Shaping a helical minibinder against prefoldin subunit beta

A lone phenylalanine stands out among the many glutamines and leucines of this helical site on prefoldin subunit beta from Euryarchaeota. An 82-residue minibinder meets the site with two helices. All structures and outcomes here are computed, and experiments might show something different.

Target sequence: MPENIQQELMQFQQLQSQYQIIVSQLQSLKLEINETEAALAELSKTENPVVYKSIGSILVKSEKADMLDDLNKKKESISIRITTIEKQEDRVKKKLEEMQKNLQKALGGQPASS

Starting binder: SSELEEVKRILQRMLQRNQRSLRQYEERYREVQRRGGEGSEAELEALEEIIEALKEFIQDTEEILETVEEEMEEEEEEEEEE

Co-folded model of the target and the binder:
């Protein structure tokens, strides 16, 4: 009877941890796409066909056109991953809501078995 | 009941963990806010999403904990009635 409650609580905690990981991943991707968009905006302002790409601690000479292509491909890739992870976030969030409701009901929200 | 006491203990640990995480993200939020500059607005928005999720977890955990505490009080009253 109440023994199922401890197992469900452990699952609830595990799912909360999973959700935190998912949201943190989404935050990182949203920051990365924002940085990519900012780089695209700055690159569009320059008229110089030669730019410098930062790789680790060094700067590498690069063509503006190649950099634009690379950044747009990066933006598209990140956008697809954001969409995928947003779907996962939604599914886990709904399960958390369901589990919280079920735990409340099991622990004392129903008048039931007397 | 020893089962309700263990459930309460688990909930308290969950709450402490979520509260610690919330404090860490709120401090990071304040750091970004102080720094300002380019990209800070987007970073703050991203942090707000995590902070909101943690606040919801804390509220959910507190509601369950309240239910457990009420049930523990009711068990004590029923035992006294025999």
């Amino acid at each position: 009877m109440p023994e199922n409650i401890q197992q469900e609580l452990m699952q609830f905690q595990q799912l909360q941890s999973q959700y935190q990981i998912i949201v943190s991943q989404l935050q990182s991707l949203k920051l990365e796409i924002n940085e990519t968009e900012a780089a695209l905006a700055e690159l569009s302002k320059t008229e110089n066909p030669v730019v410098y790409k930062s790789i680790g601690s060094i700067l590498v000479k690069s063509e503006k056109a190649d950099m634009l292509d690379d950044l747009n491909k990066k933006k598209e890739s990140i956008s697809i991953r954001i969409t995928t992870i947003e779907k996962q976030e939604d599914r886990v969030k709904k399960k958390l809501e369901e589990m919280q409701k079920n735990l409340q009901k099991a622990l004392g929200g129903q008048p039931a078995s007397s | 009941s020893s089962e309700l006491e263990e459930v309460k203990r688990i909930l308290q640990r969950m709450l402490q963990r979520n509260q610690r995480s919330l404090r860490q993200y709120e401090e990071r939020y304040r750091e970004v806010q102080r720094r300002g500059g380019e990209g800070s607005e987007a970073e703050l928005e991203a942090l707000e999403e995590i902070i909101e999720a943690l606040k919801e977890f804390i509220q959910d955990t507190e509601e369950i904990l309240e239910t457990v505490e009420e049930e523990m009080e009711e068990e004590e009253e029923e035992e006294e009635e025999e």

Each round mutates the parent, the best binder so far, and mutations carry forward only when the variant improves on it.

Round 1 makes D60E in the binder's second helix, where the aspartate rests against target Q100. The prediction is a probable loss in affinity. Glutamate still meets Q100 and keeps the same charge, so the contacts do not explain the loss.

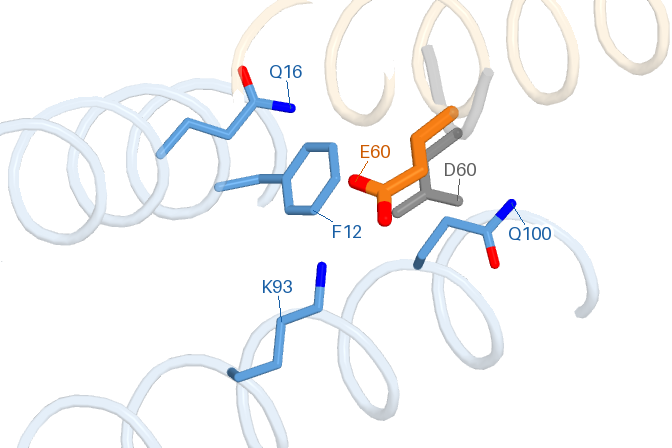
D60E near target F12, Q16, K93 and Q100, with the old side chain gray, the new one orange and target residues blue. Only one of the repeated predictions is pictured each time, with dashes for its possible hydrogen bonds; the text goes by what most predictions agree on, which may be fewer bonds.

Round 2 makes I50Y+L54H in the same helix, where I50 lies against target V23 and Q27, and L54 against target Q20. The variant's predicted grip is far looser than before, with no reliable bound arrangement. Bulkier, more polar rings may fit poorly here, though neither mutation can be blamed individually.

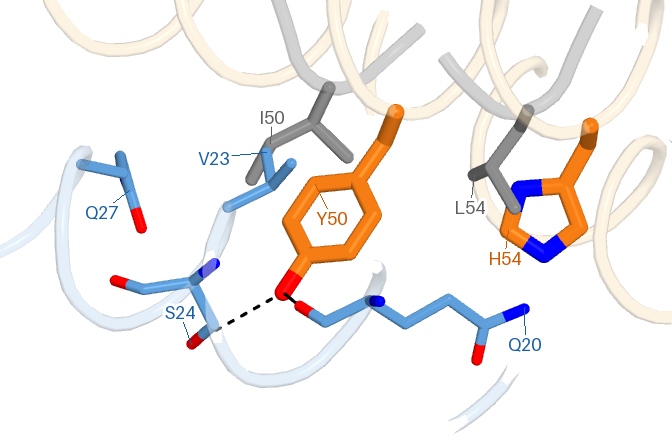
I50Y+L54H beside target Q20, V23, S24 and Q27.

Round 3 makes L4A+M14A in the first helix. Binder L4 has no lasting target contact, whereas M14 sits against target F12 and Q13. Engineered into the parent, the pair greatly loosens modelled binding, leaving the binder's placement uncertain. Lost methionine packing is the likelier cause, although L4A may contribute.

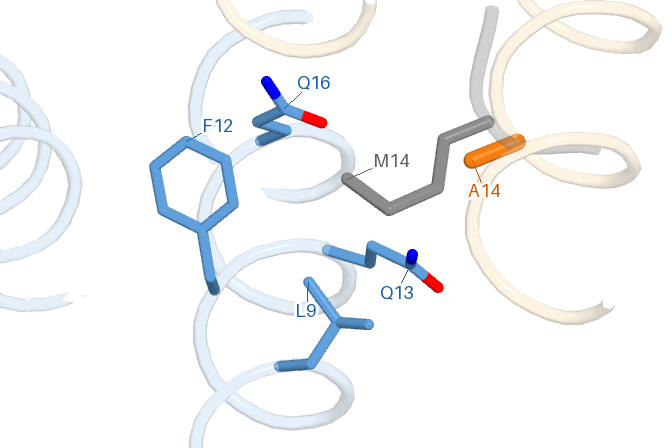
M14A beside target L9, F12, Q13 and Q16.

Round 4, N18I+E56Y, alters both helices. Binder N18 hydrogen-bonds to target Q16 and Q20, and binder E56 forms a salt bridge with target K93. The binder bearing these mutations is predicted to engage much less tightly than the parent. No dependable complex emerges, and the effects of the branched isoleucine, the bulky tyrosine and the lost charge cannot be separated.

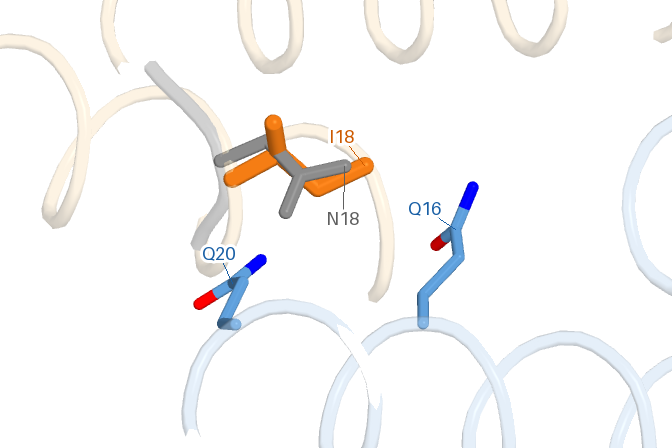
N18I beside target Q16 and Q20.

Round 5 makes E49D, shortening a second-helix glutamate near the similarly charged target E89. The modelled interface is plausibly as stable as before. The aspartate grazes target K30, and binder V7 gains contact with target I5, apparently to little effect. The parent stands.

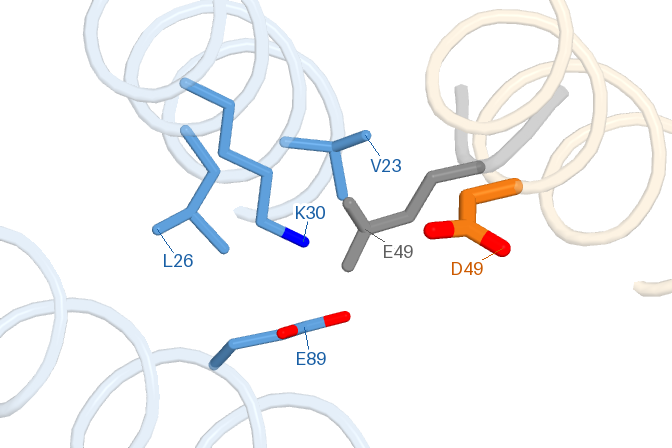
E49D near target V23, L26, K30 and E89.

Round 6 makes I10E+E49M, replacing a first-helix isoleucine that touches target L9 and the glutamate near target E89. Predicted binding is far lower, and the binder cannot be placed with confidence. A charge against the nonpolar L9 is a plausible cause, though the pairing leaves this unproven.

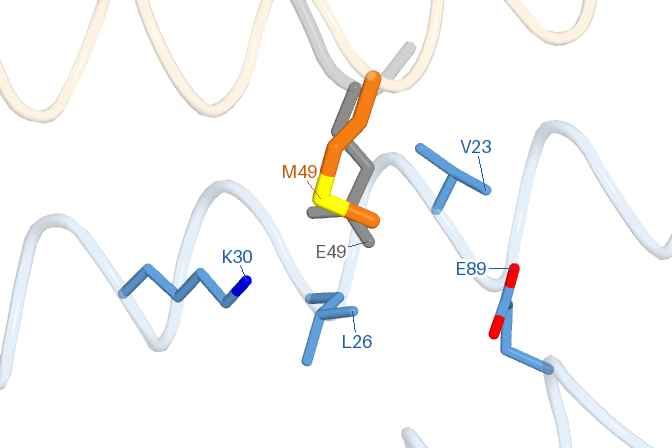
E49M near target V23, L26, K30 and E89.

Round 7 makes R28Y in the first helix, where the arginine only brushes target Q27. The prediction suggests no real difference in affinity. Tyrosine finds no consistent partner, so this position seems peripheral.

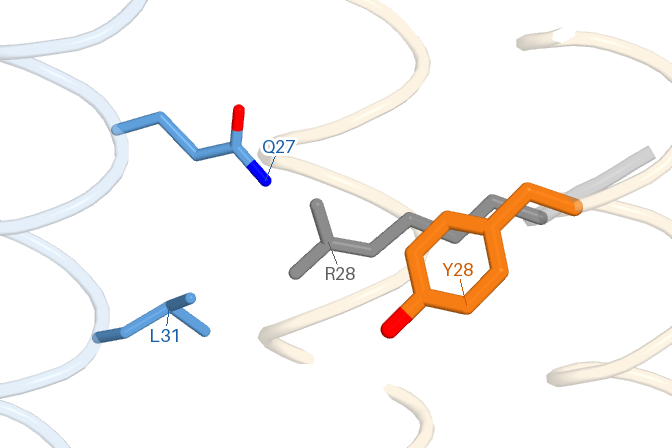
R28Y near target Q27 and L31.

Round 8 makes N18H+S21L on neighbouring turns of the first helix. The asparagine hydrogen-bonds to target Q16 and Q20, and the serine just reaches Q20. The variant's computed grip is much looser, with no trustworthy bound structure. Two enlarged side chains may crowd Q20, but either could be responsible alone.

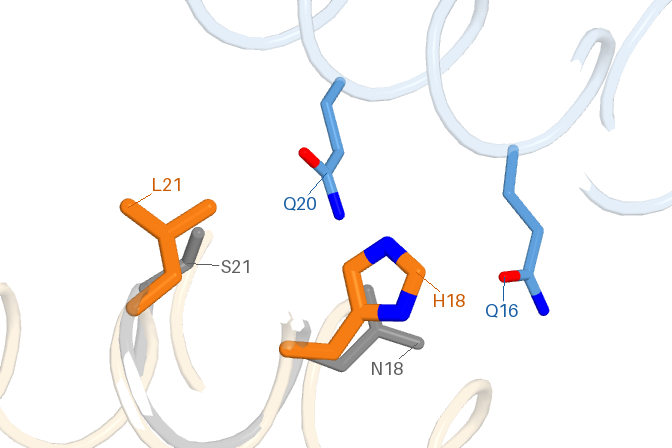
N18H+S21L laid onto the parent's pose, beside target Q16 and Q20.

Round 9 makes I10M+N18L, replacing the isoleucine on target L9 and the asparagine bonded to target Q16 and Q20. Built into the parent, the pair tightens predicted binding and is carried forward. Binder M10 spans target Q6 and L9, while L18 only skims Q16 and Q20. Target L9 also gains binder M14 as a partner and loses close packing with V7. Methionine's flexible reach may help, but neither mutation can take sole credit. The N18 hydrogen bonds appear dispensable in this setting, so their loss alone is a poor explanation for rounds 4 and 8.

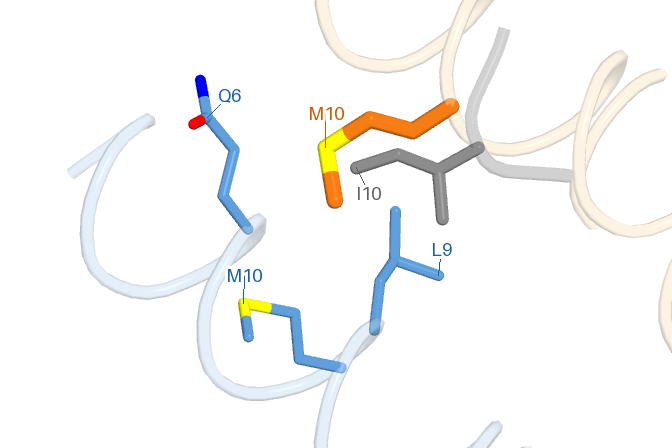
I10M beside target Q6, L9 and the target's own M10.

Round 10 makes V68G late in the second helix, where valine leans on target L107. The resulting binder is expected to engage less tightly than the new parent. Glycine scarcely reaches L107, although binder V7 now contacts it. Lost nonpolar surface and glycine's tendency to weaken helices could both contribute.

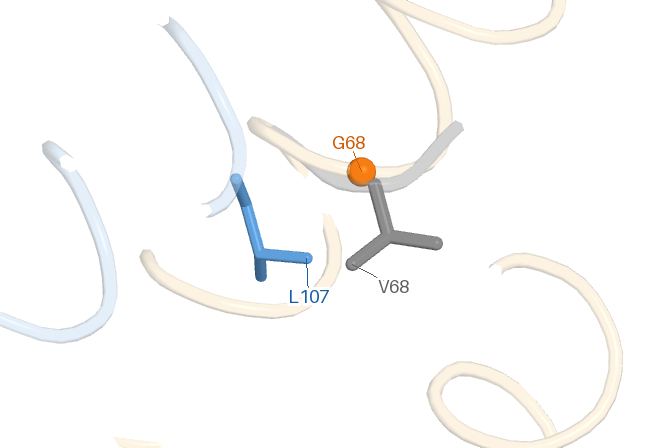
V68G beside target L107.

Round 11 makes A53M in the second helix, where alanine touches target Y19. The predicted interface is plausibly more stable, and A53M joins I10M+N18L in the parent. Methionine extends across target Y19, Q20 and V23, probably covering nonpolar surface that a methyl group cannot reach. Binder E49 also no longer lies close to target E89, which may ease repulsion.

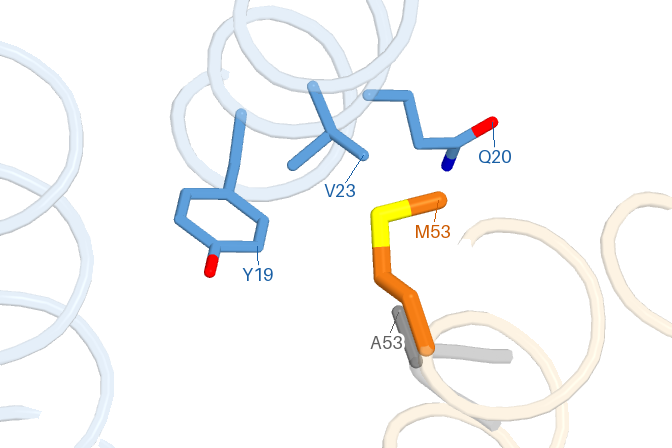
A53M beside target Y19, Q20 and V23.

Round 12 makes V7K+E71L. In the first helix, V7 lightly touches target I5, Q6 and L9; in the second, E71 grazes target L107 and G108. Computed binding is far lower, and no convincing complex forms. Lysine may be unwelcome beside the nonpolar I5 and L9, though E71L could share or bear the blame.

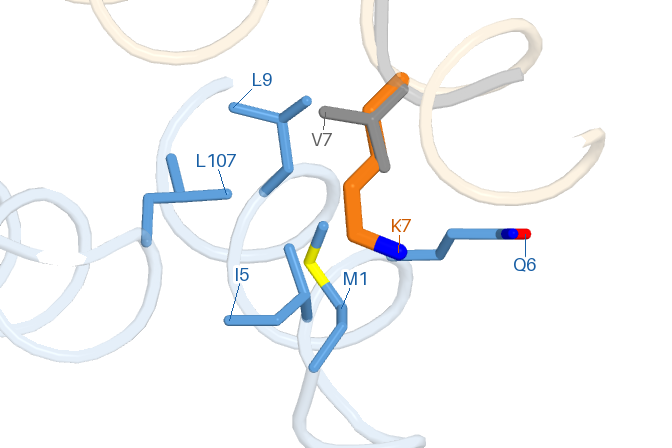
V7K laid onto the parent's pose, near target I5, Q6, L9 and L107.

Round 13 makes G39N in the binder's loop, at a glycine with no persistent target contact. Predicted affinity is probably unchanged. Asparagine likewise stays out of the interface, which would explain the indifference, and the parent keeps glycine.

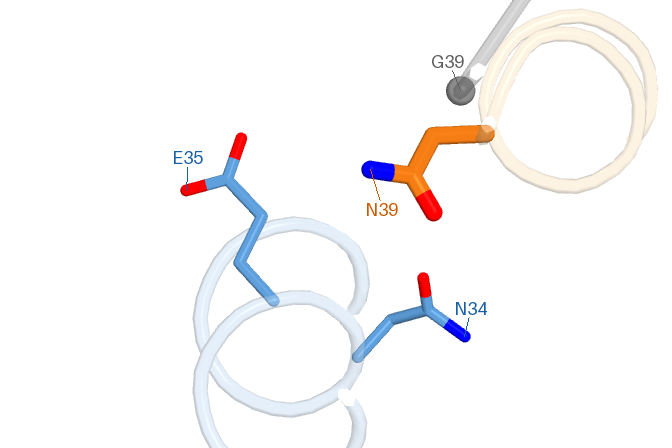
G39N with target N34 and E35.

Round 14 makes I64E in the second helix, where isoleucine nestles among target F12, Q100, L103 and Q104. The variant's modelled grip is far looser, and its bound position is unresolved. Burying a carboxylate against phenylalanine and leucine probably strips away its water without offering a compensating charge.

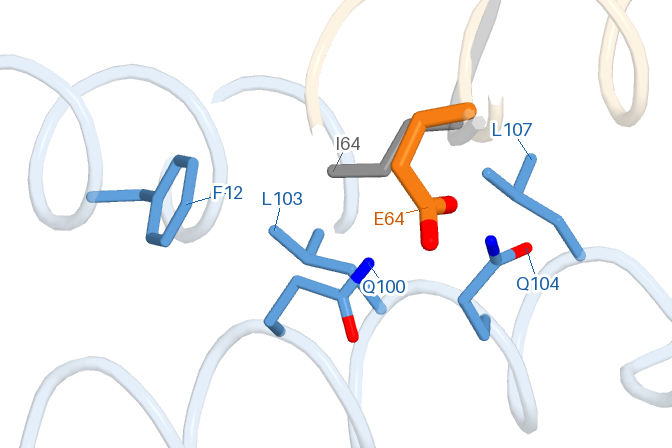
I64E laid onto the parent's pose, among target F12, Q100, L103, Q104 and L107.

Round 15 makes V68L at the valine facing target L107. Introduced into the parent, the mutation roughly preserves predicted binding and is not retained. Leucine keeps the same partner. Together with V68G, this suggests that a nonpolar side chain helps here but extra size adds little.

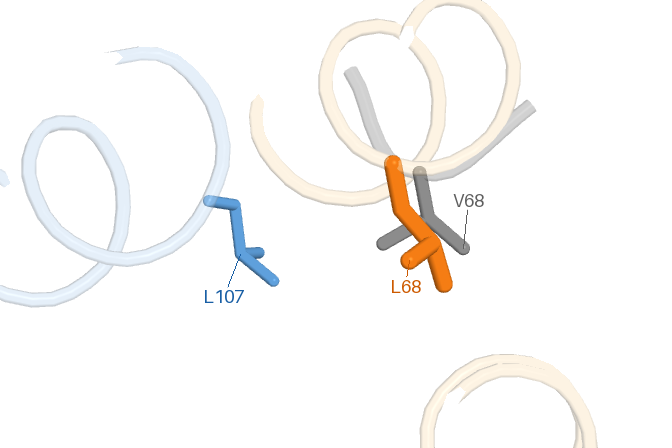
V68L beside target L107.

Round 16 makes F57Q in the second helix, where the ring lies against target Q16, Y19, Q20 and L96. The binder bearing F57Q is predicted to engage more tightly than the parent, and the mutation is kept. Glutamine rests against target Q16 and hydrogen-bonds to its backbone and to target Q20. Binder T61 gains a hydrogen bond to target Q16, and binder D60 a backbone hydrogen bond with target Q100, while the one between binder E63 and target Q104 disappears. An amide, able to donate and accept hydrogen bonds, seems to suit this glutamine-rich patch better than a ring.

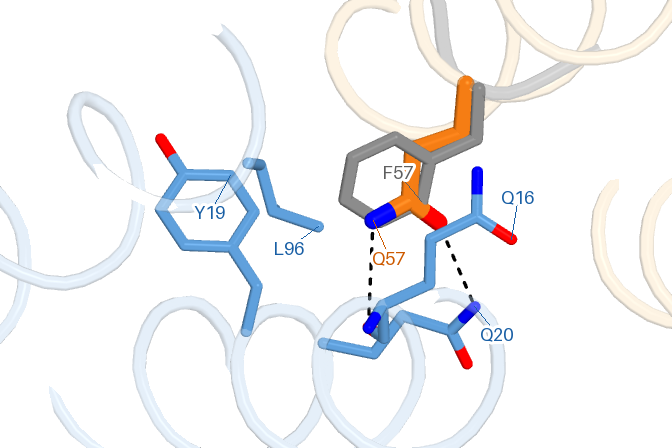
F57Q beside target Q16, Y19, Q20 and L96.

The best design overall carries I10M+N18L+A53M+F57Q. Its interface is confidently modelled, and its predicted binding is far better than that of the starting binder.

Final binder: SSELEEVKRMLQRMLQRLQRSLRQYEERYREVQRRGGEGSEAELEALEEIIEMLKEQIQDTEEILETVEEEMEEEEEEEEEE

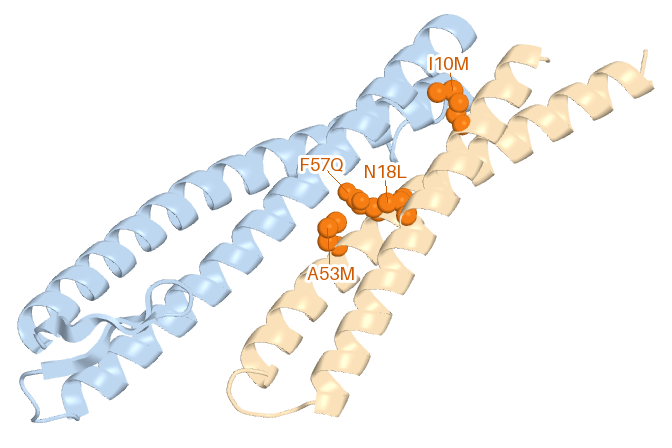
The final complex, with the target pale blue, the binder pale orange and side chains that differ from the start as orange spheres.

The predictions favor a binder that matches this target's nonpolar and polar patches in turn. On the first helix, M10, L11 and M14 cover target L9, with M14 also reaching F12. On the second, they favor a long nonpolar side chain at 53 for target Y19 and V23, isoleucine at 64 for target F12, and valine or leucine at 68 for target L107. Binder I50 and L54 are probably best left aliphatic. Polar residues complete the surface: binder Q57 and T61 serve the target's Q16 and Q20 patch, while binder D60, E63 and T67 serve its Q100 and Q104 patch.

The predictions most clearly disfavor glutamate at binder positions 60 and 64 and glycine at 68. With less certainty, because the mutations come in pairs, they also argue against charges at 7 and 10, a shortened side chain at 14, rings at 50 and 54, and the combinations N18I+E56Y and N18H+S21L.